An arginine stands beside a glutamate on one strand of the target, a thiamine-binding protein domain-containing protein from Eubacteriales. That strand, an adjoining loop and a helical face form the site addressed by an antibody Fv. Every complex described here is a computer model, and every binding outcome is a prediction drawn from those models.

Target sequence: MYGAEIKLVIGEEEDGWGWIMSRMCDDLIESVQQYVMGYYDKILGYEVERMFNEITIRMLSGREDIINDVAGIVEEQVGAKGKIYKLQIRSPLPSENKI

Starting design: VH: QVHLVQSGAEVKEPGSSVTVSCKASGGFSKNDIVSWVRQAPGQGLEWMGGIFLISNATTSAQRFQGRVTFTADESTTTVYMDLSSLRSDDTAVYYCARVGYRITFNIGLTIAIGMDSWGQGTLVTVSS VL: EIVMTQSPATLSLSSGERATLSCRASRSVGNNLAWYQQKPGQAPRLLIYDASKRLTGFSARFAGSGSGTEFTLTISSLQSEDSAIYYCQQLSNDLPYTFGQGTKVEIK

In silico complex, binder last:
């Protein structure tokens, strides 16, 4: 069972990309959610948070390739206009069966 | 950061209405939730209600129901608060704020988690 | 409606001291609790959400804790720029999203 936490920021500190930033956040969240819905029976947990221009995605799945695919979608959508500053993938310990 | 810019201060007569506008510098996203909070001089913060931009659904604190209306323009660039039947105890600074959110796949629920961006505030003074 | 009660009303301390601010809810709000800092003439700033998650841009000196009905904001080494009014707010499913009345923190 694999867990993932992906933290990213869209735009930079002094943001001249206001409405583009809002649209990019929406597009990124929607792209990840569309992928995840296609694999709902393989995903035990999925959560997205948005605060300012920061997005956090948390996932739990028995399939590491699904987690890696989500990371790839995030990297593609962020491109040069943001930064992924945390990507943590771990196998749960035998005593950790749930999010 | 996203900056929220509100309309200027207003001086109003009792019984009249006021409209306060709130613009996001980069526009609001379709998933944004905008809340309104007021603060009377020397007093604390009072949540008034808000609008879900994806549906235009609104909610308001019961004490303002019938007097307050929240709207957004078609482009979701600007959100408005209309407060009617003004009285002197409505004198306050009125803030708009964008609300941070969490979406959980298994529950399908959007949850407000904190007001992460605030406008500069609009002083509304109701003369006695 | 959930009533949020903050104590003390005013906390007057020397620079470098540890400040402890309390917030109590009249019914359980789980972890759906935010803290805000407001300096004179300014809009509030979100400091902590989910009871303990500090926003980027605030020093690690700020820590939130608690759940259910009892919550604490701690400032581990008070600095002059921390002088402000601090509000808690519940954001549970019980509308309205009520604020506490605030705790004023001031430096002697």
């Amino acid at each position: 069972m694999y867990g993932a936490e992906i933290k990213l920021v869209i735009g930079e500190e002094e943001d001249g990309w206001g409405w583009i930033m809002s649209r990019m956040c929406d597009d990124l969240i929607e792209s990840v959610q569309q992928y995840v819905m296609g694999y709902y029976d393989k995903i035990l947990g999925y959560e997205v948070e948005r605060m300012f221009n920061e997005i956090t995605i948390r996932m739990l799945s028995g399939r590491e390739d699904i987690i890696n695919d989500v990371a790839g979608i995030v990297e593609e959508q962020v491109g040069a206009k943001g930064k992924i500053y945390k990507l943590q993938i771990r196998s749960p310990l035998p005593s950790e069966n749930k999010i | 950061q996203v900056h929220l810019v509100q309309s200027g201060a207003e001086v109003k007569e009792p019984g009249s209405s006021v409209t306060v506008s709130c613009k996001a510098s980069g526009g609001f996203s379709k998933n944004d939730i905008v809340s309104w909070v007021r603060q009377a001089p020397g007093q604390g913060l009072e949540w008034m209600g808000g609008i879900f931009l994806i549906s235009n659904a609104t909610t308001s604190a019961q004490r303002f129901q019938g007097r307050v209306t929240f709207t957004a323009d078609e482009s979701t660039t600007t959100v408005y608060m209309d407060l009617s039947s003004l009285r002197s105890d409505d004198t306050a600074v009125y803030y708009c704020a964008r609300v941070g959110y969490r979406i959980t796949f298994n529950i399908g629920l959007t949850i407000a988690i904190g007001m992460d961006s605030w406008g500069q505030g609009t002083l509304v003074t109701v003369s006695s | 409606e959930i009533v949020m009660t903050q104590s003390p009303a005013t906390l007057s301390l020397s620079s470098g001291e540890r400040a402890t601010l309390s917030c109590r809810a009249s019914r359980s709000v789980g972890n759906n609790l935010a803290w805000y800092q407001q300096k004179p003439g300014q809009a509030p700033r979100l400091l902590i959400y989910d009871a303990s998650k500090r926003l980027t841009g605030f020093s690690a000196r700020f820590a939130g804790s608690g759940s259910g009905t009892e919550f604490t904001l701690t400032i581990s080494s008070l600095q002059s720029e921390d002088s402000a009014i601090y509000y808690c707010q519940q954001l549970s499913n019980d509308l309205p999203y009520t604020f506490g009345q605030g705790t004023k923190v001031e430096i002697k």

Residues are numbered sequentially along each chain. The heavy CDR-H3 loop begins paired, backbone to backbone, with the target's Tyr46, Val48 and Arg50. Each candidate is made from the running best, initially the starting design.

The first candidate changes heavy Gly100 to Ala and heavy Arg102 to Ser. The glycine grazes the target's Arg50 and Met51, while the arginine forms salt bridges with Glu47 and Glu49. Of the two designs, the better predicted binder is the running best. The variant has no reliable pose, and either crowding or lost charge pairing could be responsible.

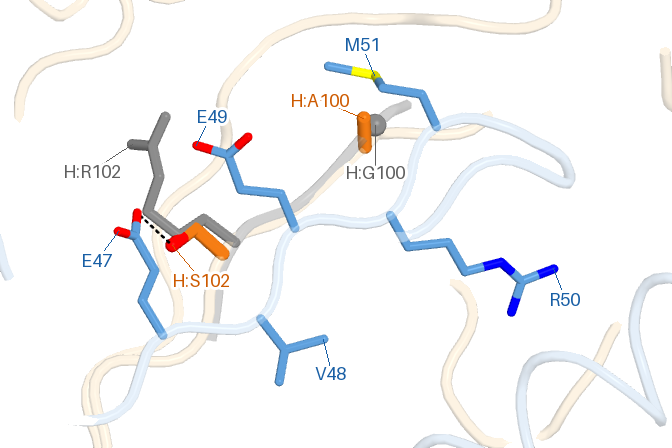
Heavy Gly100 to Ala and Arg102 to Ser near target Glu47 through Met51, with old side chains gray, new ones orange and target residues blue. Each close-up shows one of several predicted models, with close polar atoms joined by dashes; only those that persist from model to model count as bonds in the text.

Next comes light Tyr49 to Trp, at a framework position resting on the target's Met51. Set against the running best, this variant is predicted to bind about equally. Tryptophan keeps the methionine contact, so the larger ring seems to offer little extra.

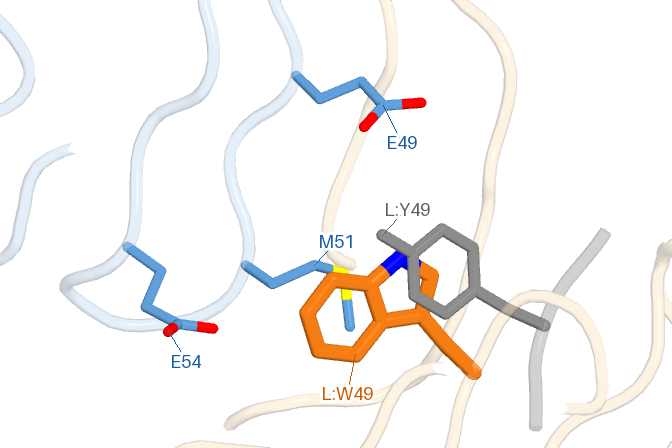
Light Tyr49 to Trp, with target Glu49, Met51 and Glu54.

Heavy Ile103, which pairs with the backbone of target Val48, is changed to Leu. With this substitution, the binder is expected to hold the target much as before. The hydrogen bond persists, as one might expect of a contact made by the main chain.

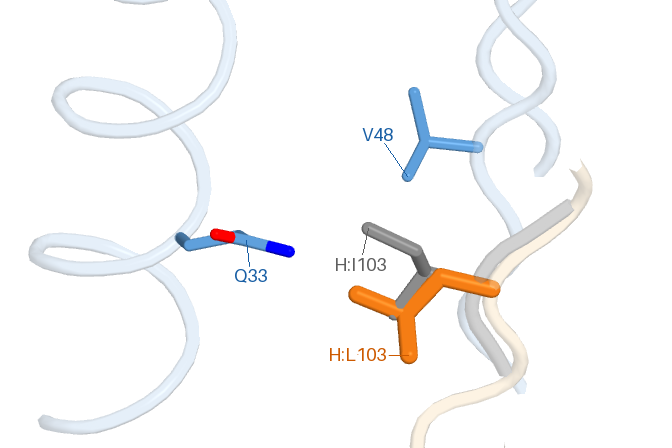
Heavy Ile103 to Leu, with target Gln33 and Val48.

Another candidate combines heavy Gly100 to Ile, beside target Arg50 and Met51, with heavy Asn106 to Tyr, replacing a hydrogen bond partner of the target's Leu44 backbone. Edited this way, the binder is predicted to bind less strongly. No dependable complex emerges. Both substitutions add bulk, and their effects cannot be separated.

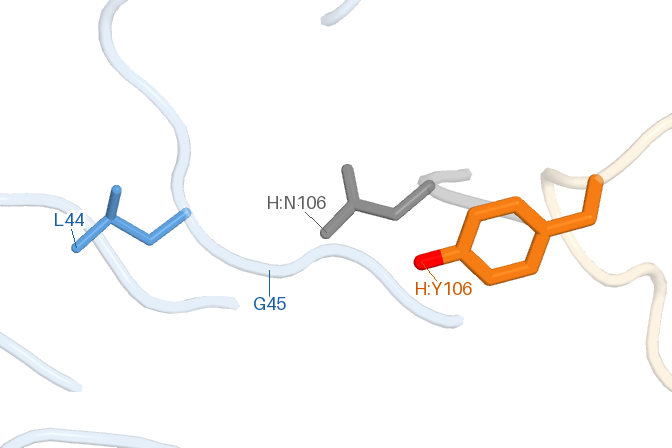
Heavy Asn106 to Tyr, overlaid on the earlier pose, with target Leu44 and Gly45.

In CDR-H1, heavy Asn31 only brushes the target's Asp26, and it is changed to Glu. Neither this variant nor the running best is clearly the better predicted binder. Glutamate packs against Asp26, but bringing two acids together may cancel any benefit.

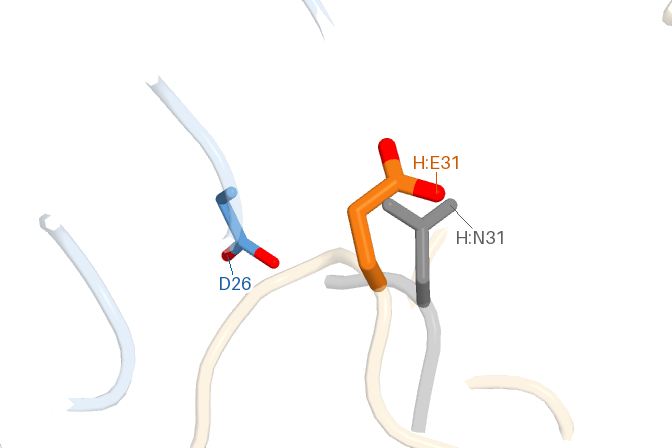
Heavy Asn31 to Glu, with target Asp26.

Heavy Arg102 to Tyr is then paired with light Lys53 to Tyr. Both original residues form salt bridges with target Glu49 and lie near the like-charged Arg58, and the arginine also engages Glu47. The variant is a weaker predicted binder than the running best. Its placement is uncertain, plausibly because the acidic patch loses two positive partners together.

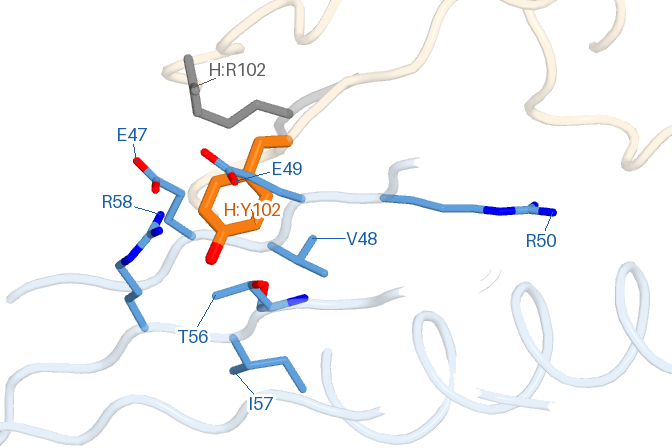
Heavy Arg102 to Tyr, overlaid on the earlier pose, with target residues including Glu47, Glu49 and Arg58.

Heavy Asp116 to Glu lengthens a residue that lies against target Met51 and Phe52 and hydrogen-bonds to the Phe52 backbone. With it, the binder is predicted to bind far more tightly, and this becomes the running best. Glutamate retains the Phe52 contacts and adds a salt bridge to Arg50, which the extra methylene probably brings within reach. Heavy Arg98 also gains a salt bridge to target Asp26.

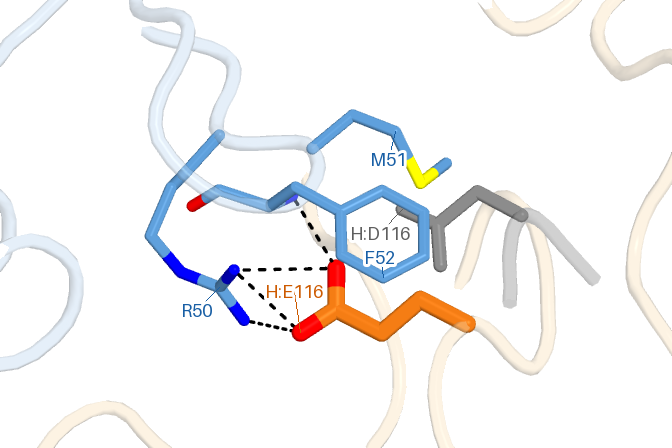
Heavy Asp116 to Glu, with target Arg50, Met51 and Phe52.

Now heavy Arg102 to Tyr is tried alone, replacing the side chain that bridges target Glu47 and Glu49. So edited, the binder is expected to bind much less strongly. The modelling finds no convincing pose. With this substitution isolated, the likely lesson is that the two glutamates need a positive partner here, which fits both earlier candidates lacking this arginine.

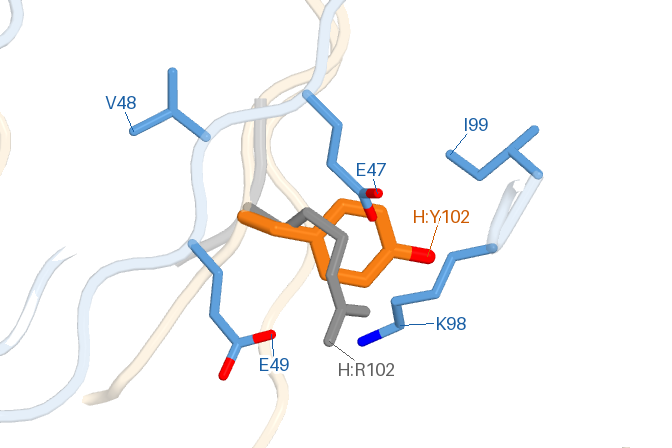
Heavy Arg102 to Tyr, with target residues including Glu47, Val48 and Glu49.

The next candidate takes heavy Arg98 to Leu and light Leu55 to Met. The arginine pairs with target Asp26, though it sits close to Arg50, and the leucine leans on Phe52. Of the two designs, the running best is by far the better predicted binder. The variant settles into no trustworthy arrangement. Losing the salt bridge is a plausible cause, but the methionine may contribute.

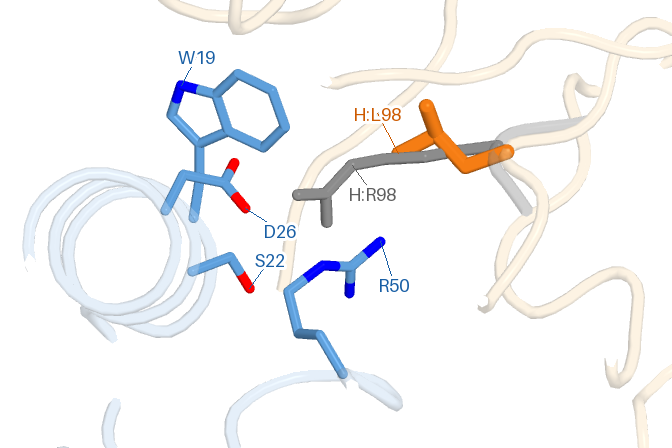
Heavy Arg98 to Leu, overlaid on the earlier pose, with target Trp19, Ser22, Asp26 and Arg50.

Heavy Thr104, lying against target Glu47, is changed to Ile. Set against the running best, the variant is a stronger predicted binder, and it is carried forward. Isoleucine only skims Tyr46 and Glu47, while heavy Lys30 and Asn31 gain hydrogen bonds to target Asp26. The local contacts do not explain the gain, though a branched, hydrophobic residue may favor the loop's extended shape.

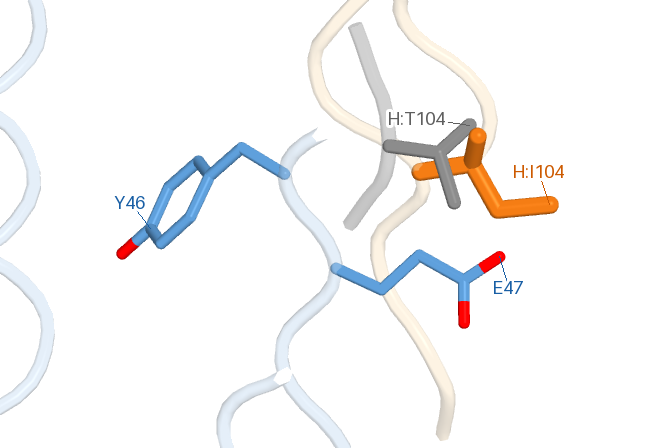
Heavy Thr104 to Ile, with target Tyr46 and Glu47.

Heavy Asn106, now in only faint contact with target Leu44 and Tyr46, is changed to Phe. With this substitution, predicted binding stays about where it was. The ring packs against Val36, Tyr40, Ile43, Gly45 and Tyr46, but heavy Phe105 loses its contact with Val36. The neighboring rings may be competing for one surface.

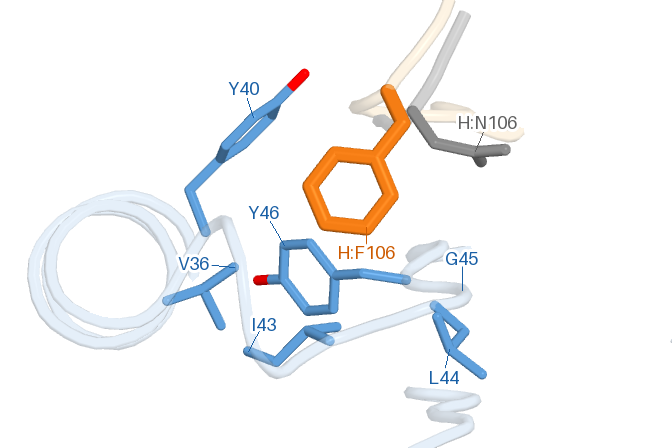
Heavy Asn106 to Phe, with target Val36, Tyr40 and Ile43 through Tyr46.

Heavy Tyr101 to Gly removes a ring that lies on target Arg50, at a position that also pairs with that residue's backbone. Edited this way, the binder is predicted to bind far less strongly. No credible pose remains. Glycine could still make the backbone bond, so lost packing and added flexibility are the likelier causes.

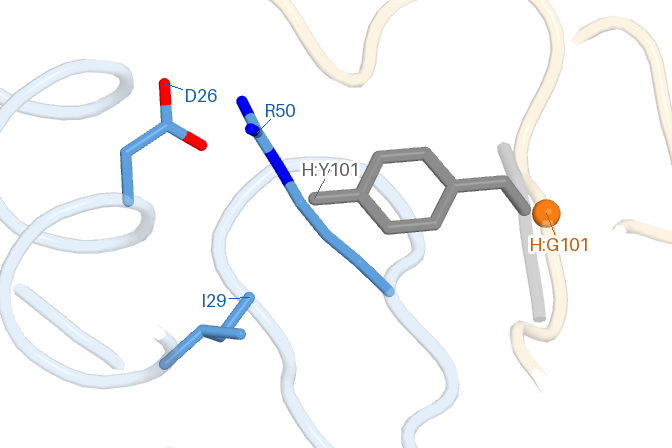
Heavy Tyr101 to Gly, with target Asp26, Ile29 and Arg50.

Heavy Val99, whose backbone hydrogen-bonds to target Arg50, is changed to Ser. Of the two designs, the better predicted binder is the variant, which becomes the running best. The backbone bond is unchanged, while heavy Ser25 gains packing on target Trp19 and heavy Lys30 shifts from Asp26 toward Glu30. The effect is presumably indirect, since serine adds no contact of its own.

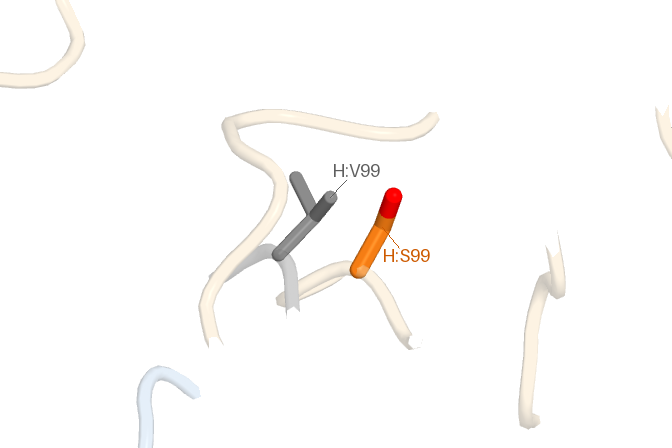
Heavy Val99 to Ser, with no target residue near enough to draw.

In CDR-H2, heavy Phe52 makes no lasting contact with the target, and it is changed to Ala. The variant is predicted to be roughly equivalent to the running best. Alanine makes no steady contact either, suggesting that this position lies outside the working interface.

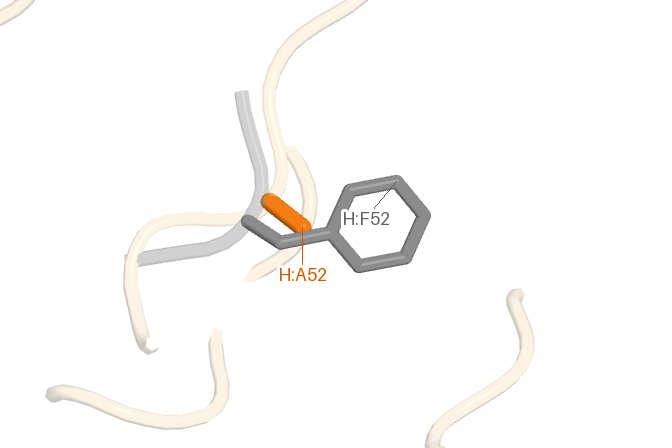
Heavy Phe52 to Ala, with no target residue within drawing range.

Heavy Phe105 to Leu comes together with light Leu55 to Ala. The phenylalanine packs against target Val36, Met37, Tyr40 and Tyr46, and the light-chain leucine against Met51 and Phe52. With both substitutions, the binder is predicted to bind more tightly, and both are kept. Heavy Leu105 touches Gln33, Met37 and Tyr46 and preserves the backbone pairing with Tyr46. Light Ala55 still meets target Phe52, now joined by light Leu46. Smaller side chains may let the surfaces settle together, but neither substitution can be credited alone.

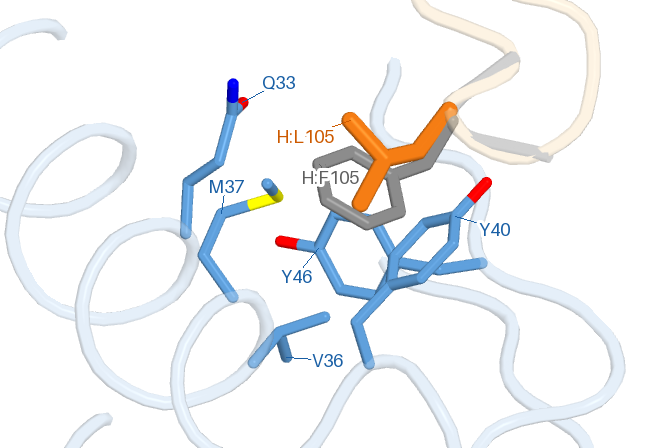
Heavy Phe105 to Leu, with target Gln33, Val36, Met37, Tyr40 and Tyr46.

Heavy Leu105 to Gly then removes the side chain lying on target Gln33, Met37 and Tyr46. So edited, the binder is expected to bind less strongly. The backbone bond to Tyr46 survives but the packing disappears, which suggests that this patch needs a hydrophobic side chain to cover it.

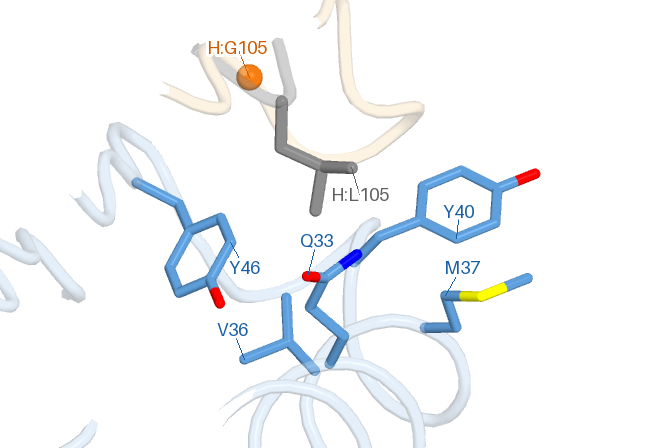
Heavy Leu105 to Gly, with target Gln33, Val36, Met37, Tyr40 and Tyr46.

Heavy Ile103, which now both pairs with and packs on target Val48, is changed to Phe. Neither design is clearly the better predicted binder. The ring keeps those contacts and reaches Tyr46, while heavy Tyr101 loses its packing on target Ile29. As with leucine, the shared backbone bond seems to matter more than side-chain shape.

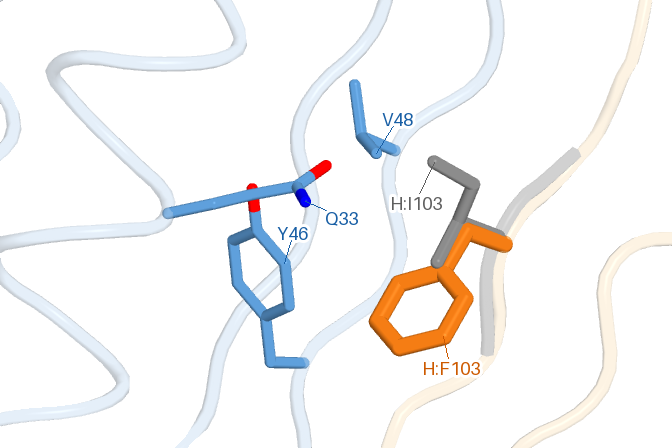
Heavy Ile103 to Phe, with target Gln33, Tyr46 and Val48.

Heavy Asn106 to Leu replaces a residue that now hydrogen-bonds to the backbone of target Leu44 and Tyr46 and rests on Gly45. Set against the running best, the variant is predicted to bind about equally. Leucine packs along Ile43, Leu44 and Gly45, apparently trading polar contacts for nonpolar ones of similar worth.

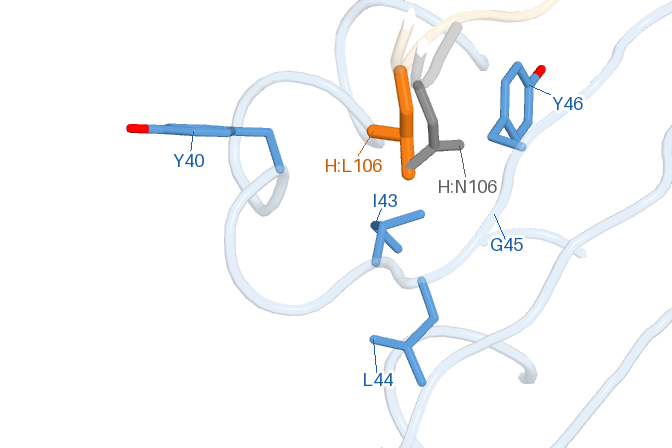
Heavy Asn106 to Leu, with target Tyr40 and Ile43 through Tyr46.

The best design overall carries heavy Val99 to Ser, Thr104 to Ile, Phe105 to Leu and Asp116 to Glu, plus light Leu55 to Ala. It is predicted to bind far better than the starting design, and its interface is modelled with confidence.

Final design: VH: QVHLVQSGAEVKEPGSSVTVSCKASGGFSKNDIVSWVRQAPGQGLEWMGGIFLISNATTSAQRFQGRVTFTADESTTTVYMDLSSLRSDDTAVYYCARSGYRIILNIGLTIAIGMESWGQGTLVTVSS VL: EIVMTQSPATLSLSSGERATLSCRASRSVGNNLAWYQQKPGQAPRLLIYDASKRATGFSARFAGSGSGTEFTLTISSLQSEDSAIYYCQQLSNDLPYTFGQGTKVEIK

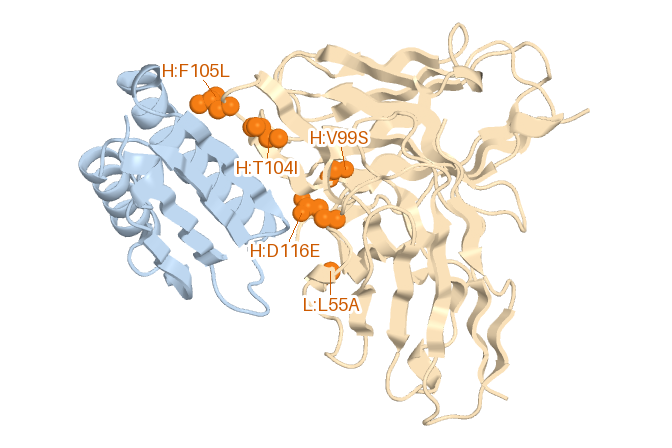
The whole final complex, with the target pale blue, the binder pale orange and side chains that differ from the start as orange spheres.

Against this target, the predictions favor a CDR-H3 that runs along the strand, with heavy positions 101, 103 and 105 paired to the backbones of Arg50, Val48 and Tyr46. The target's Arg50 is best served by a ring at heavy 101 and an acid long enough to reach it from heavy 116. Its Glu47 and Glu49 call for a positive side chain at heavy 102. Isoleucine is favored at heavy 104, serine at heavy 99, and a hydrophobic residue such as leucine at heavy 105, against Met37 and Tyr46. The light chain supplies nonpolar cover for target Met51 and Phe52.

Extra bulk at heavy 103, heavy 106 or light 49 brings no clear predicted gain. The models argue against glycine at heavy 101 or 105 and against removing the charge at heavy 102. Heavy Gly100, heavy Arg98 and light Lys53 are prudently left alone, although the evidence for each comes only from paired substitutions.